# Nanobody substitutions against a Prevotella PF13151 family protein

The target is a PF13151 family protein from Prevotella, possibly a single domain of it. Its binding site combines helices, strands and loops, with aromatic side chains among charged ones.

Target sequence: MKLYHGTSEEFEIPNIVMCKPMTDFGKGFYLSSEIKLAKEWKKFSPNHHVLIFDIVLSDINTCKLRIKRFNKADKEWAKFIYNNRRGKCKSNRYDLVIGPIADNGIEVLFQELEHGNKTNEEWENLAKKLSSRKFSSIQYCFKTDMALKLLKYETKS

Starting nanobody: QLQLQESGPGLVKPSETLSLTCTVSGGSVSSSSYDWSWIRQPPGKGLEWIGHIYYDGITGYNPSLENRVTISVDTSKNQFSLKLSSVTAADTAVYYCAMNNQKFSHNFPFDYRGQGTLVTVSS

A model of the two together, with the target as the first chain:
Amino acid sequence: MKLYHGTSEEFEIPNIVMCKPMTDFGKGFYLSSEIKLAKEWKKFSPNHHVLIFDIVLSDINTCKLRIKRFNKADKEWAKFIYNNRRGKCKSNRYDLVIGPIADNGIEVLFQELEHGNKTNEEWENLAKKLSSRKFSSIQYCFKTDMALKLLKYETKS
Amino acid sequence: QLQLQESGPGLVKPSETLSLTCTVSGGSVSSSSYDWSWIRQPPGKGLEWIGHIYYDGITGYNPSLENRVTISVDTSKNQFSLKLSSVTAADTAVYYCAMNNQKFSHNFPFDYRGQGTLVTVSS
């Protein structure tokens, strides 16, 4: 399976230490299954290109990695994103996190939630608003050096 | 077209406070779609994330620096700033301001940054 990372930088292997924390799934190296999403950054960076990696799906299923998968954009996915982006996750429990990409003014939605009571309905509404963009795409967050060993650099586009 | 420009003193004495400003043009620091980051690159080393600030003033800092770092936003000037207190020679680096778009987390997070400014801490 091919995974894609858009960048203006030249590298074949990322350094997890250099990755930004307080992202959707927390600190890690993020890849998309859709090359078109990796290319969308082009309008902000004219030197942008796409790094292409291979991963063997059977290696994911047979590895001893701690894997979290969100199969849909539900309230548990929304809570996880909220907690990571607001710095409320104090420890890394996972090597690899897989799930839908969030969109639509994430910080405004978090402020609305914080002014409420964080009820079950408010979390479900957050999940709906975060996933209301026209594209539902999957992101892969590689959070440890052990998880990065699943990736094989192929080329750049 | 969004542009980021770092400004501030290139030379800082040990124990003093490093102070830098990033001026944003062609866009707004008040945008809810972005966060605004400070990063640095010490000589011969890789990039280090210092911290970020959202449009609503919520900050996040690198735990190794958090006791010495303040990041703030000035919406009236369309700027955000870095203060790093009690500097030593280890804080000598090229400092960059950067913009991250939350939608493109599958892209390199510091891909859109200013030209950088060298800050030397001289004993």
């Amino acid at each position: 399976m091919k995974l894609y990372h858009g960048t203006s930088e030249e590298f074949e292997i990322p350094n997890i230490v250099m990755c930004k924390p307080m992202t959707d799934f927390g600190k890690g190296f993020y890849l998309s299954s859709e090359i078109k999403l990796a290319k969308e950054w082009k309008k902000f960076s004219p030197n942008h290109h796409v790094l292409i990696f291979d991963i063997v799906l059977s290696d994911i299923n047979t590895c001893k990695l701690r894997i979290k998968r969100f199969n849909k954009a539900d309230k548990e996915w929304a809570k996880f994103i909220y907690n990571n982006r607001r710095g409320k996750c104090k420890s890394n429990r996972y090597d690899l996190v897989i799930g839908p990409i969030a969109d639509n003014g994430i910080e405004v939605l978090f402020q609305e939630l914080e002014h409420g009571n964080k009820t079950n309905e408010e979390w479900e509404n957050l999940a709906k608003k975060l996933s209301s963009r026209k594209f539902s795409s999957i992101q892969y967050c590689f959070k440890t050096d052990m998880a990065l060993k699943l990736l094989k650099y192929e080329t750049k586009s | 077209q969004l542009q980021l420009q770092e400004s501030g003193p290139g030379l800082v004495k040990p124990s003093e406070t490093l102070s830098l400003t990033c001026t944003v043009s062609g866009g707004s620091v008040s945008s809810s779609s972005y966060d605004w980051s400070w990063i640095r690159q010490p000589p011969g080393k890789g990039l280090e994330w210092i911290g970020h600030i959202y449009y609503d003033g919520i900050t996040g800092y690198n735990p190794s620096l958090e006791n010495r770092v303040t990041i703030s936003v000035d919406t009236s000037k369309n700027q955000f700033s870095l203060k790093l207190s009690s500097v030593t020679a280890a804080d000598t680096a090229v400092y960059y301001c950067a913009m991250n778009n939350q939608k493109f987390s599958h892209n390199f997070p510091f891909d859109y940054r200013g030209q950088g400014t060298l800050v030397t801490v001289s004993s």

Numbering runs sequentially along each chain, without an antibody scheme. All structures and outcomes here are computed rather than measured. Each mutant is made from and compared with the parent, the best design so far.

## Glutamate in place of His52, aspartate in place of Asn100

The binder's His52, in CDR2, hydrogen-bonds to target Lys20 and touches Met22, while its Asn100, in CDR3, rests against the same lysine. After both substitutions, the binder is predicted to show a large loss in affinity.

No reliable pose emerges, so contacts cannot explain why two acids near a lysine fare badly, or which is responsible.

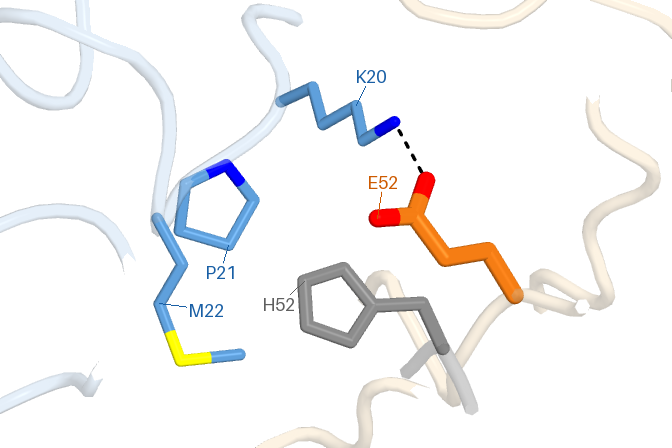
Glutamate in place of His52 near target Lys20, Pro21 and Met22, with the old side chain gray, the new one orange and target residues blue. These views use one predicted model apiece and draw its polar contacts as dashes; some don't hold up in repeat predictions, and the text doesn't count them.

## Arginine in place of Tyr54

Tyr54 in CDR2 lies against the target's helical Glu107. If arginine replaces it, binding is expected to be poorer.

The mutant cannot be placed with confidence. A charge complementary to the glutamate is apparently no substitute for the ring.

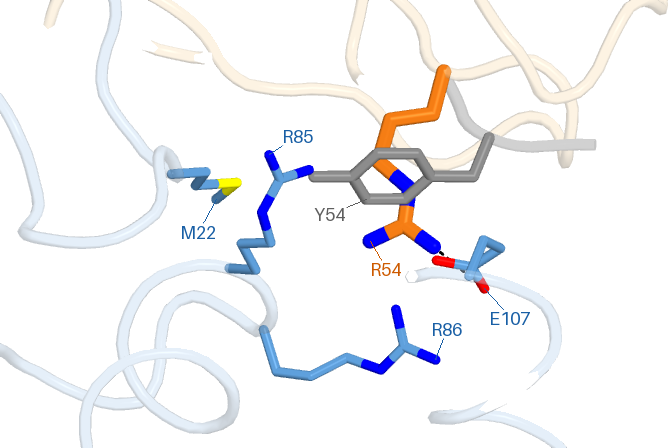
Arginine in place of Tyr54, with target Met22, Arg85, Arg86 and Glu107.

## Tryptophan in place of Met99

Met99 in CDR3 touches Trp41 and Phe44 on a target helix. In this binder, tryptophan leaves predicted binding about the same, and methionine stays.

The new ring meets only Phe44, so its extra bulk seems to add no useful packing.

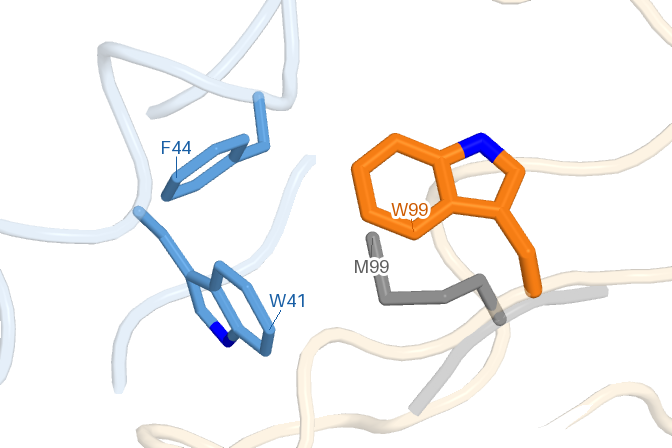
Tryptophan in place of Met99, with target Trp41 and Phe44.

## Aspartate in place of Tyr54

This substitution puts a short acid where the binder's tyrosine meets target Glu107. Afterward, the binder shows a loss in predicted affinity relative to the parent.

The pose is uncertain. Repulsion is possible, but since arginine also loses, removal of the ring is the simpler inference.

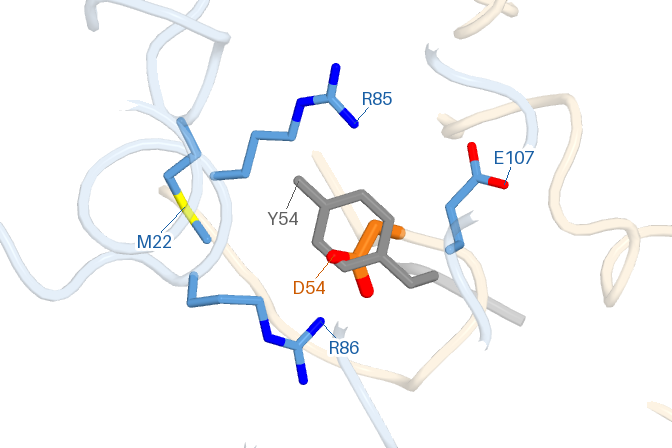
Aspartate in place of Tyr54, with target Met22, Arg85, Arg86 and Glu107.

## Aspartate in place of Tyr54, glycine in place of Phe108

Binder Tyr54 touches target Glu107, and Phe108 in CDR3 contacts target Glu9 and Phe11 while its backbone bonds to His5. If both are replaced, binding is expected to be poorer.

There is no dependable pose to inspect. Aspartate already loses alone, so glycine's own effect is unknown.

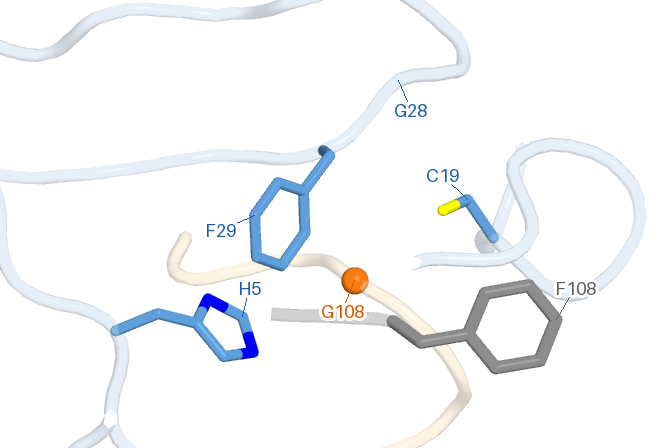
Glycine in place of Phe108, with the old binder laid onto the new pose near target His5, Cys19, Gly28 and Phe29.

## Arginine in place of Lys103, asparagine in place of Ser105

In CDR3, Lys103 forms a salt bridge with target Asp103, and Ser105 touches target Tyr30 and hydrogen-bonds to Gln139. Together the substitutions greatly boost predicted binding, and this mutant becomes the parent.

Arginine keeps the salt bridge. Asparagine still touches Tyr30, reaches target Thr23 and bonds to the Asp24 backbone. Binder Gln102 also gains a bond to the target's Glu107 backbone. The longer amide may suit this polar loop, though neither substitution is tested alone.

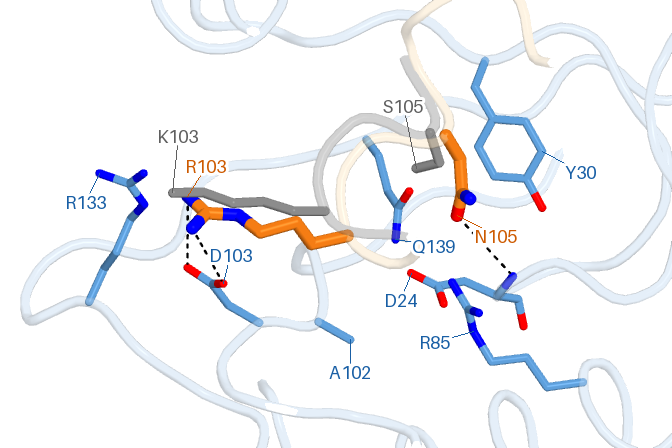
Asparagine in place of Ser105 and arginine in place of Lys103, with target Asp24, Tyr30, Asp103 and Gln139.

## Tryptophan in place of Gln102, serine in place of Asn107

In CDR3, Gln102 bonds to target Arg85 and the Glu107 backbone, and Asn107 touches target Gly6 and Trp41. After these substitutions, the binder is predicted to suffer a large loss in affinity.

Tryptophan keeps the backbone bond to Arg85 and leans on that residue, but loses the Glu107 bond. Serine retains both neighbors. Contacts also drop away at binder Trp49 and Tyr55, suggesting a wider shift that either change could cause.

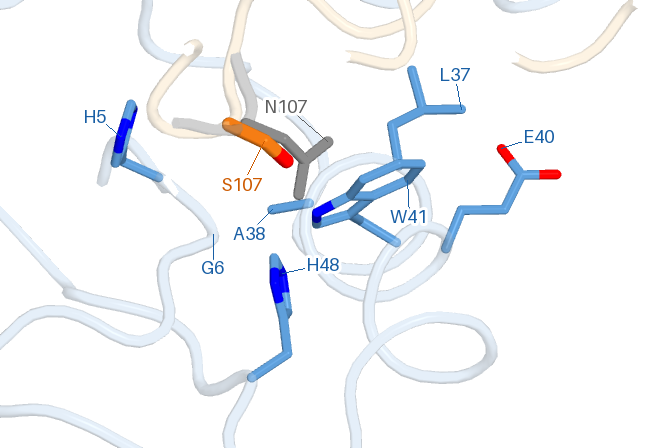
Serine in place of Asn107, with target His5, Gly6, Leu37 and Trp41.

## Leucine in place of Asp111

Asp111 in CDR3 touches target Thr7 and hydrogen-bonds to the side chain and backbone of Ser8, close to the like-charged Glu9. If leucine replaces it, binding is expected to be far poorer.

Leucine touches target Thr7, Ser8 and Trp41, but its side chain cannot hydrogen-bond. The Ser8 bonds probably outweigh any relief from charge repulsion.

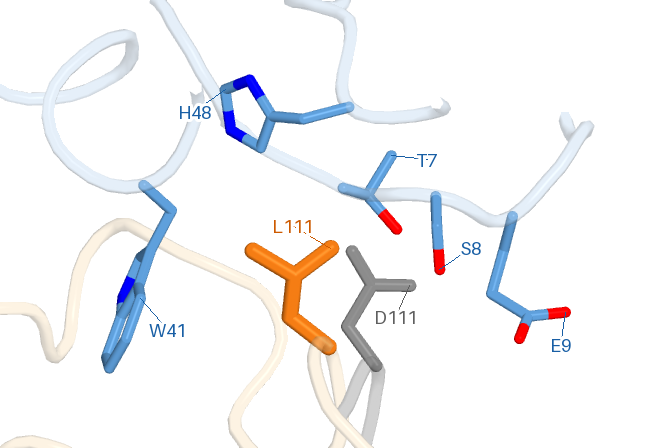
Leucine in place of Asp111, with target Thr7, Ser8, Glu9 and Trp41.

## Isoleucine in place of Gln102

The binder's Gln102 bonds through its backbone to target Arg85 and through its side chain to the Glu107 backbone. Here isoleucine boosts predicted binding and is carried forward.

The Arg85 bond survives, and the side chain now nestles against target Ile106 and Glu107. Compact hydrophobic packing seems worth more than the lost hydrogen bond. The bulkier tryptophan tried earlier makes neither helix contact.

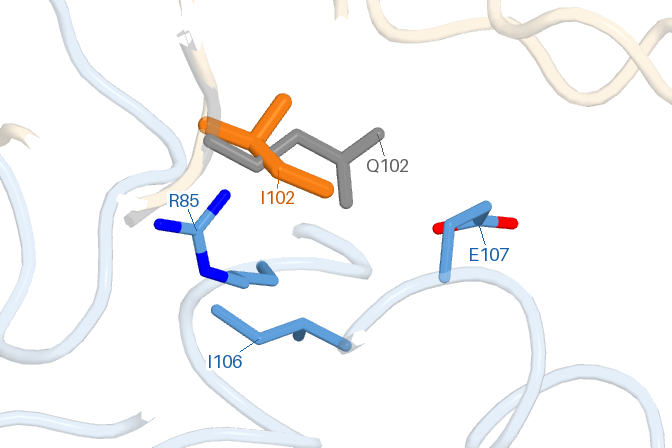
Isoleucine in place of Gln102, with target Arg85, Ile106 and Glu107.

## Glutamate in place of Phe110

The binder's Phe110, in CDR3, lies against target Lys20. After the substitution, the binder shows a loss in computed affinity.

Glutamate makes a backbone bond to target Lys42, but leaves Lys20 and sits near the acidic Glu9. Lost packing and charge repulsion may both contribute.

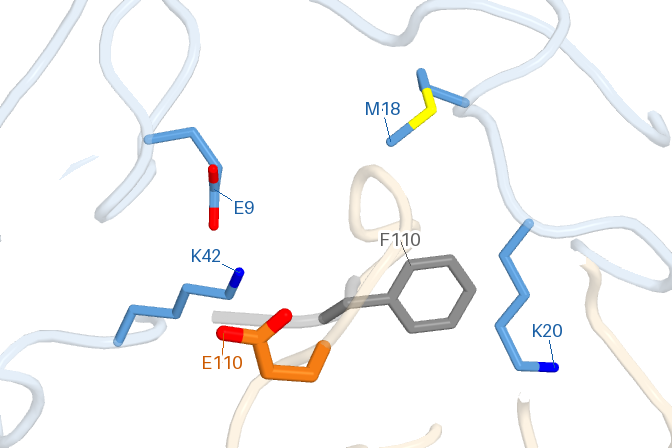
Glutamate in place of Phe110, with target Glu9, Met18, Lys20 and Lys42.

## Tryptophan in place of Tyr54

This substitution enlarges the CDR2 ring that rests on target Glu107. If it is made, binding is predicted to be far poorer.

Tryptophan keeps that contact and adds the target's Arg85 and Phe110, but binder Trp49 loses target Met22, and binder Asn105 its packing against Asp24. The larger ring may displace its neighbors. With both charged replacements also losing, this position seems to need tyrosine's particular size and shape.

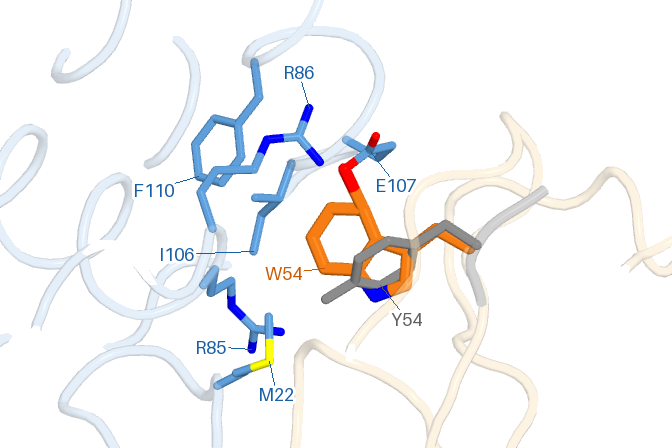
Tryptophan in place of Tyr54, with target Met22, Arg85, Glu107 and Phe110.

## Histidine in place of Asn101, glycine in place of Asn105

In CDR3, Asn101 touches target Trp41, while Asn105 now hydrogen-bonds to target Asp24, Arg85 and Gln139. In this binder, the pair sharply reduces predicted binding.

Histidine still meets Trp41, whereas glycine holds no lasting contact. Losing the asparagine's bond network is the likelier cause, although histidine may share in it.

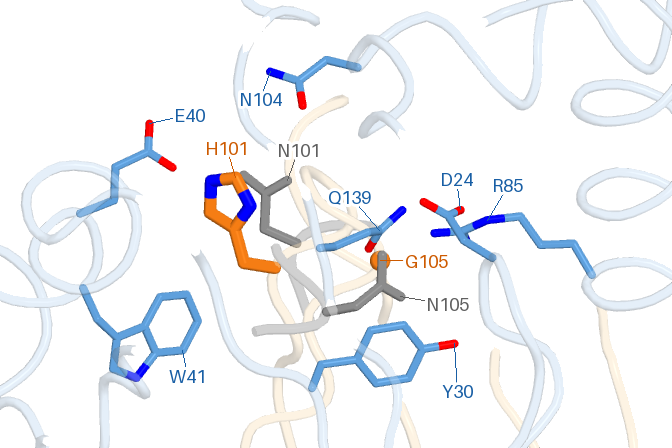
Glycine in place of Asn105 and histidine in place of Asn101, with target Asp24, Trp41, Arg85 and Gln139.

## Methionine in place of Asp56, lysine in place of Phe104

Asp56 in CDR2 touches target Gln111 near the like-charged Glu107, and Phe104 in CDR3 rests on target Glu40. After both substitutions, the binder is expected to show a large loss in affinity.

Methionine keeps the Gln111 contact and lysine gains a salt bridge to Glu40, while binder Asn105 loses packing against target Asp24. These contacts do not readily explain so large a drop.

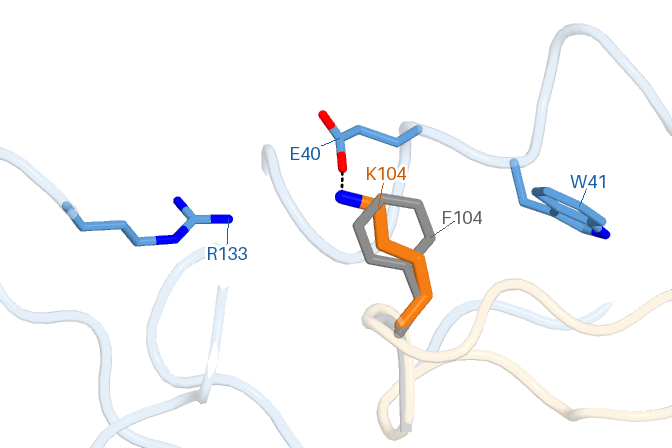
Lysine in place of Phe104, with target Glu40, Trp41 and Arg133.

## Serine in place of Asp56, tyrosine in place of Phe104

The same binder residues change: Asp56 beside target Gln111 and Glu107, and Phe104 against target Glu40. If these substitutions are made, binding is predicted to be better, and both join the parent.

Serine hydrogen-bonds to Gln111 and removes a negative charge near Glu107. Tyrosine keeps a ring against Glu40 and adds a hydrogen bond to it. Either hydroxyl, or both, could account for the gain.

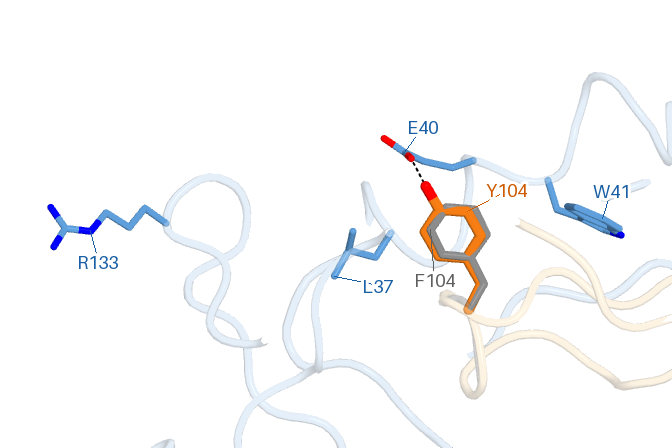
Tyrosine in place of Phe104, with target Leu37, Glu40, Trp41 and Arg133.

## Isoleucine in place of Asp35

Asp35 in CDR1 forms a salt bridge with target Lys20. In this binder, isoleucine reduces modelled binding.

The new side chain only grazes target Arg85, which is probably poor compensation for the lost charge pair.

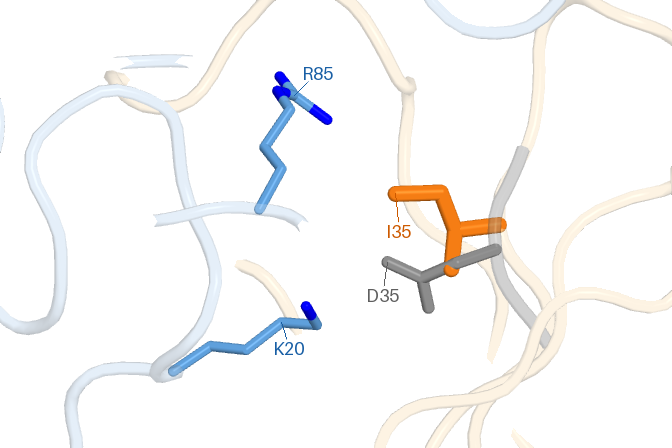
Isoleucine in place of Asp35, with target Lys20 and Arg85.

## Lysine in place of Ser56, phenylalanine in place of His106

Binder Ser56 bonds to target Gln111. His106 in CDR3 sits among target Tyr30, Leu31, Ser32, Leu37 and Ala38, bonding to the Leu37 backbone. After both substitutions, the binder shows a large loss in predicted affinity.

Lysine finds no stable partner. Phenylalanine keeps the backbone bonds to target His5 and Gly6 and reaches Ile101 and Gln139, but cannot bond to Leu37. A lost hydrogen bond at either position may be responsible.

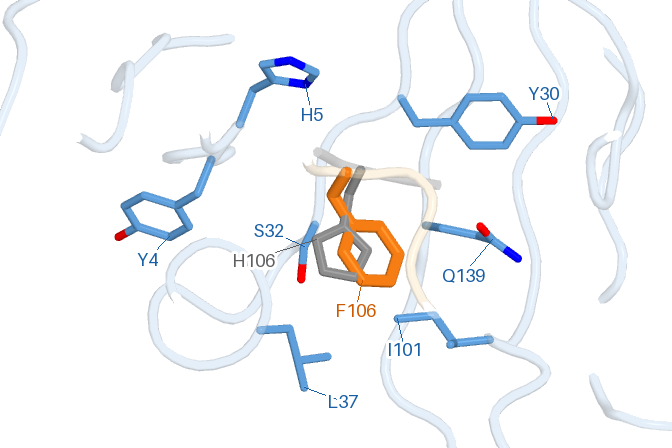
Phenylalanine in place of His106, with target His5, Tyr30, Leu37, Ile101 and Gln139.

## The best design and what the target favors

The best design carries serine in place of Asp56, isoleucine in place of Gln102, arginine in place of Lys103, tyrosine in place of Phe104 and asparagine in place of Ser105. Its interface is confidently modelled, and its predicted binding is far better than the starting nanobody's.

Best sequence: QLQLQESGPGLVKPSETLSLTCTVSGGSVSSSSYDWSWIRQPPGKGLEWIGHIYYSGITGYNPSLENRVTISVDTSKNQFSLKLSSVTAADTAVYYCAMNNIRYNHNFPFDYRGQGTLVTVSS

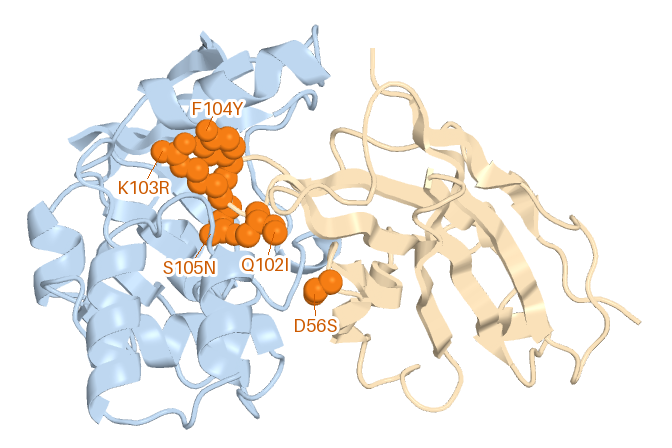
The whole final complex, with the target pale blue, the binder pale orange and side chains that differ from the start as orange spheres.

CDR3 carries most of the interface. There the predictions favor a compact hydrophobic residue at 102, arginine at 103 facing target Glu40 and Asp103, tyrosine at 104, and an amide at 105 that bonds to target Asp24, Arg85 and Gln139. They also favor keeping the binder's hydrogen-bonding His106 and Asp111 and its aromatic Phe108 and Phe110. Elsewhere they prefer an acid at 35 for target Lys20, histidine at 52, tyrosine at 54 and a small hydroxyl side chain at 56. The preferences at 52, 56, 103 to 106 and 108 rest on paired substitutions and are less certain.

The predictions disfavor trading interface rings for charges, enlarging the ring at 54, and replacing bonded polar residues with hydrophobic ones at 35 or 111. They tend to reward modest changes that add a hydrogen bond or close packing while leaving neighboring contacts intact.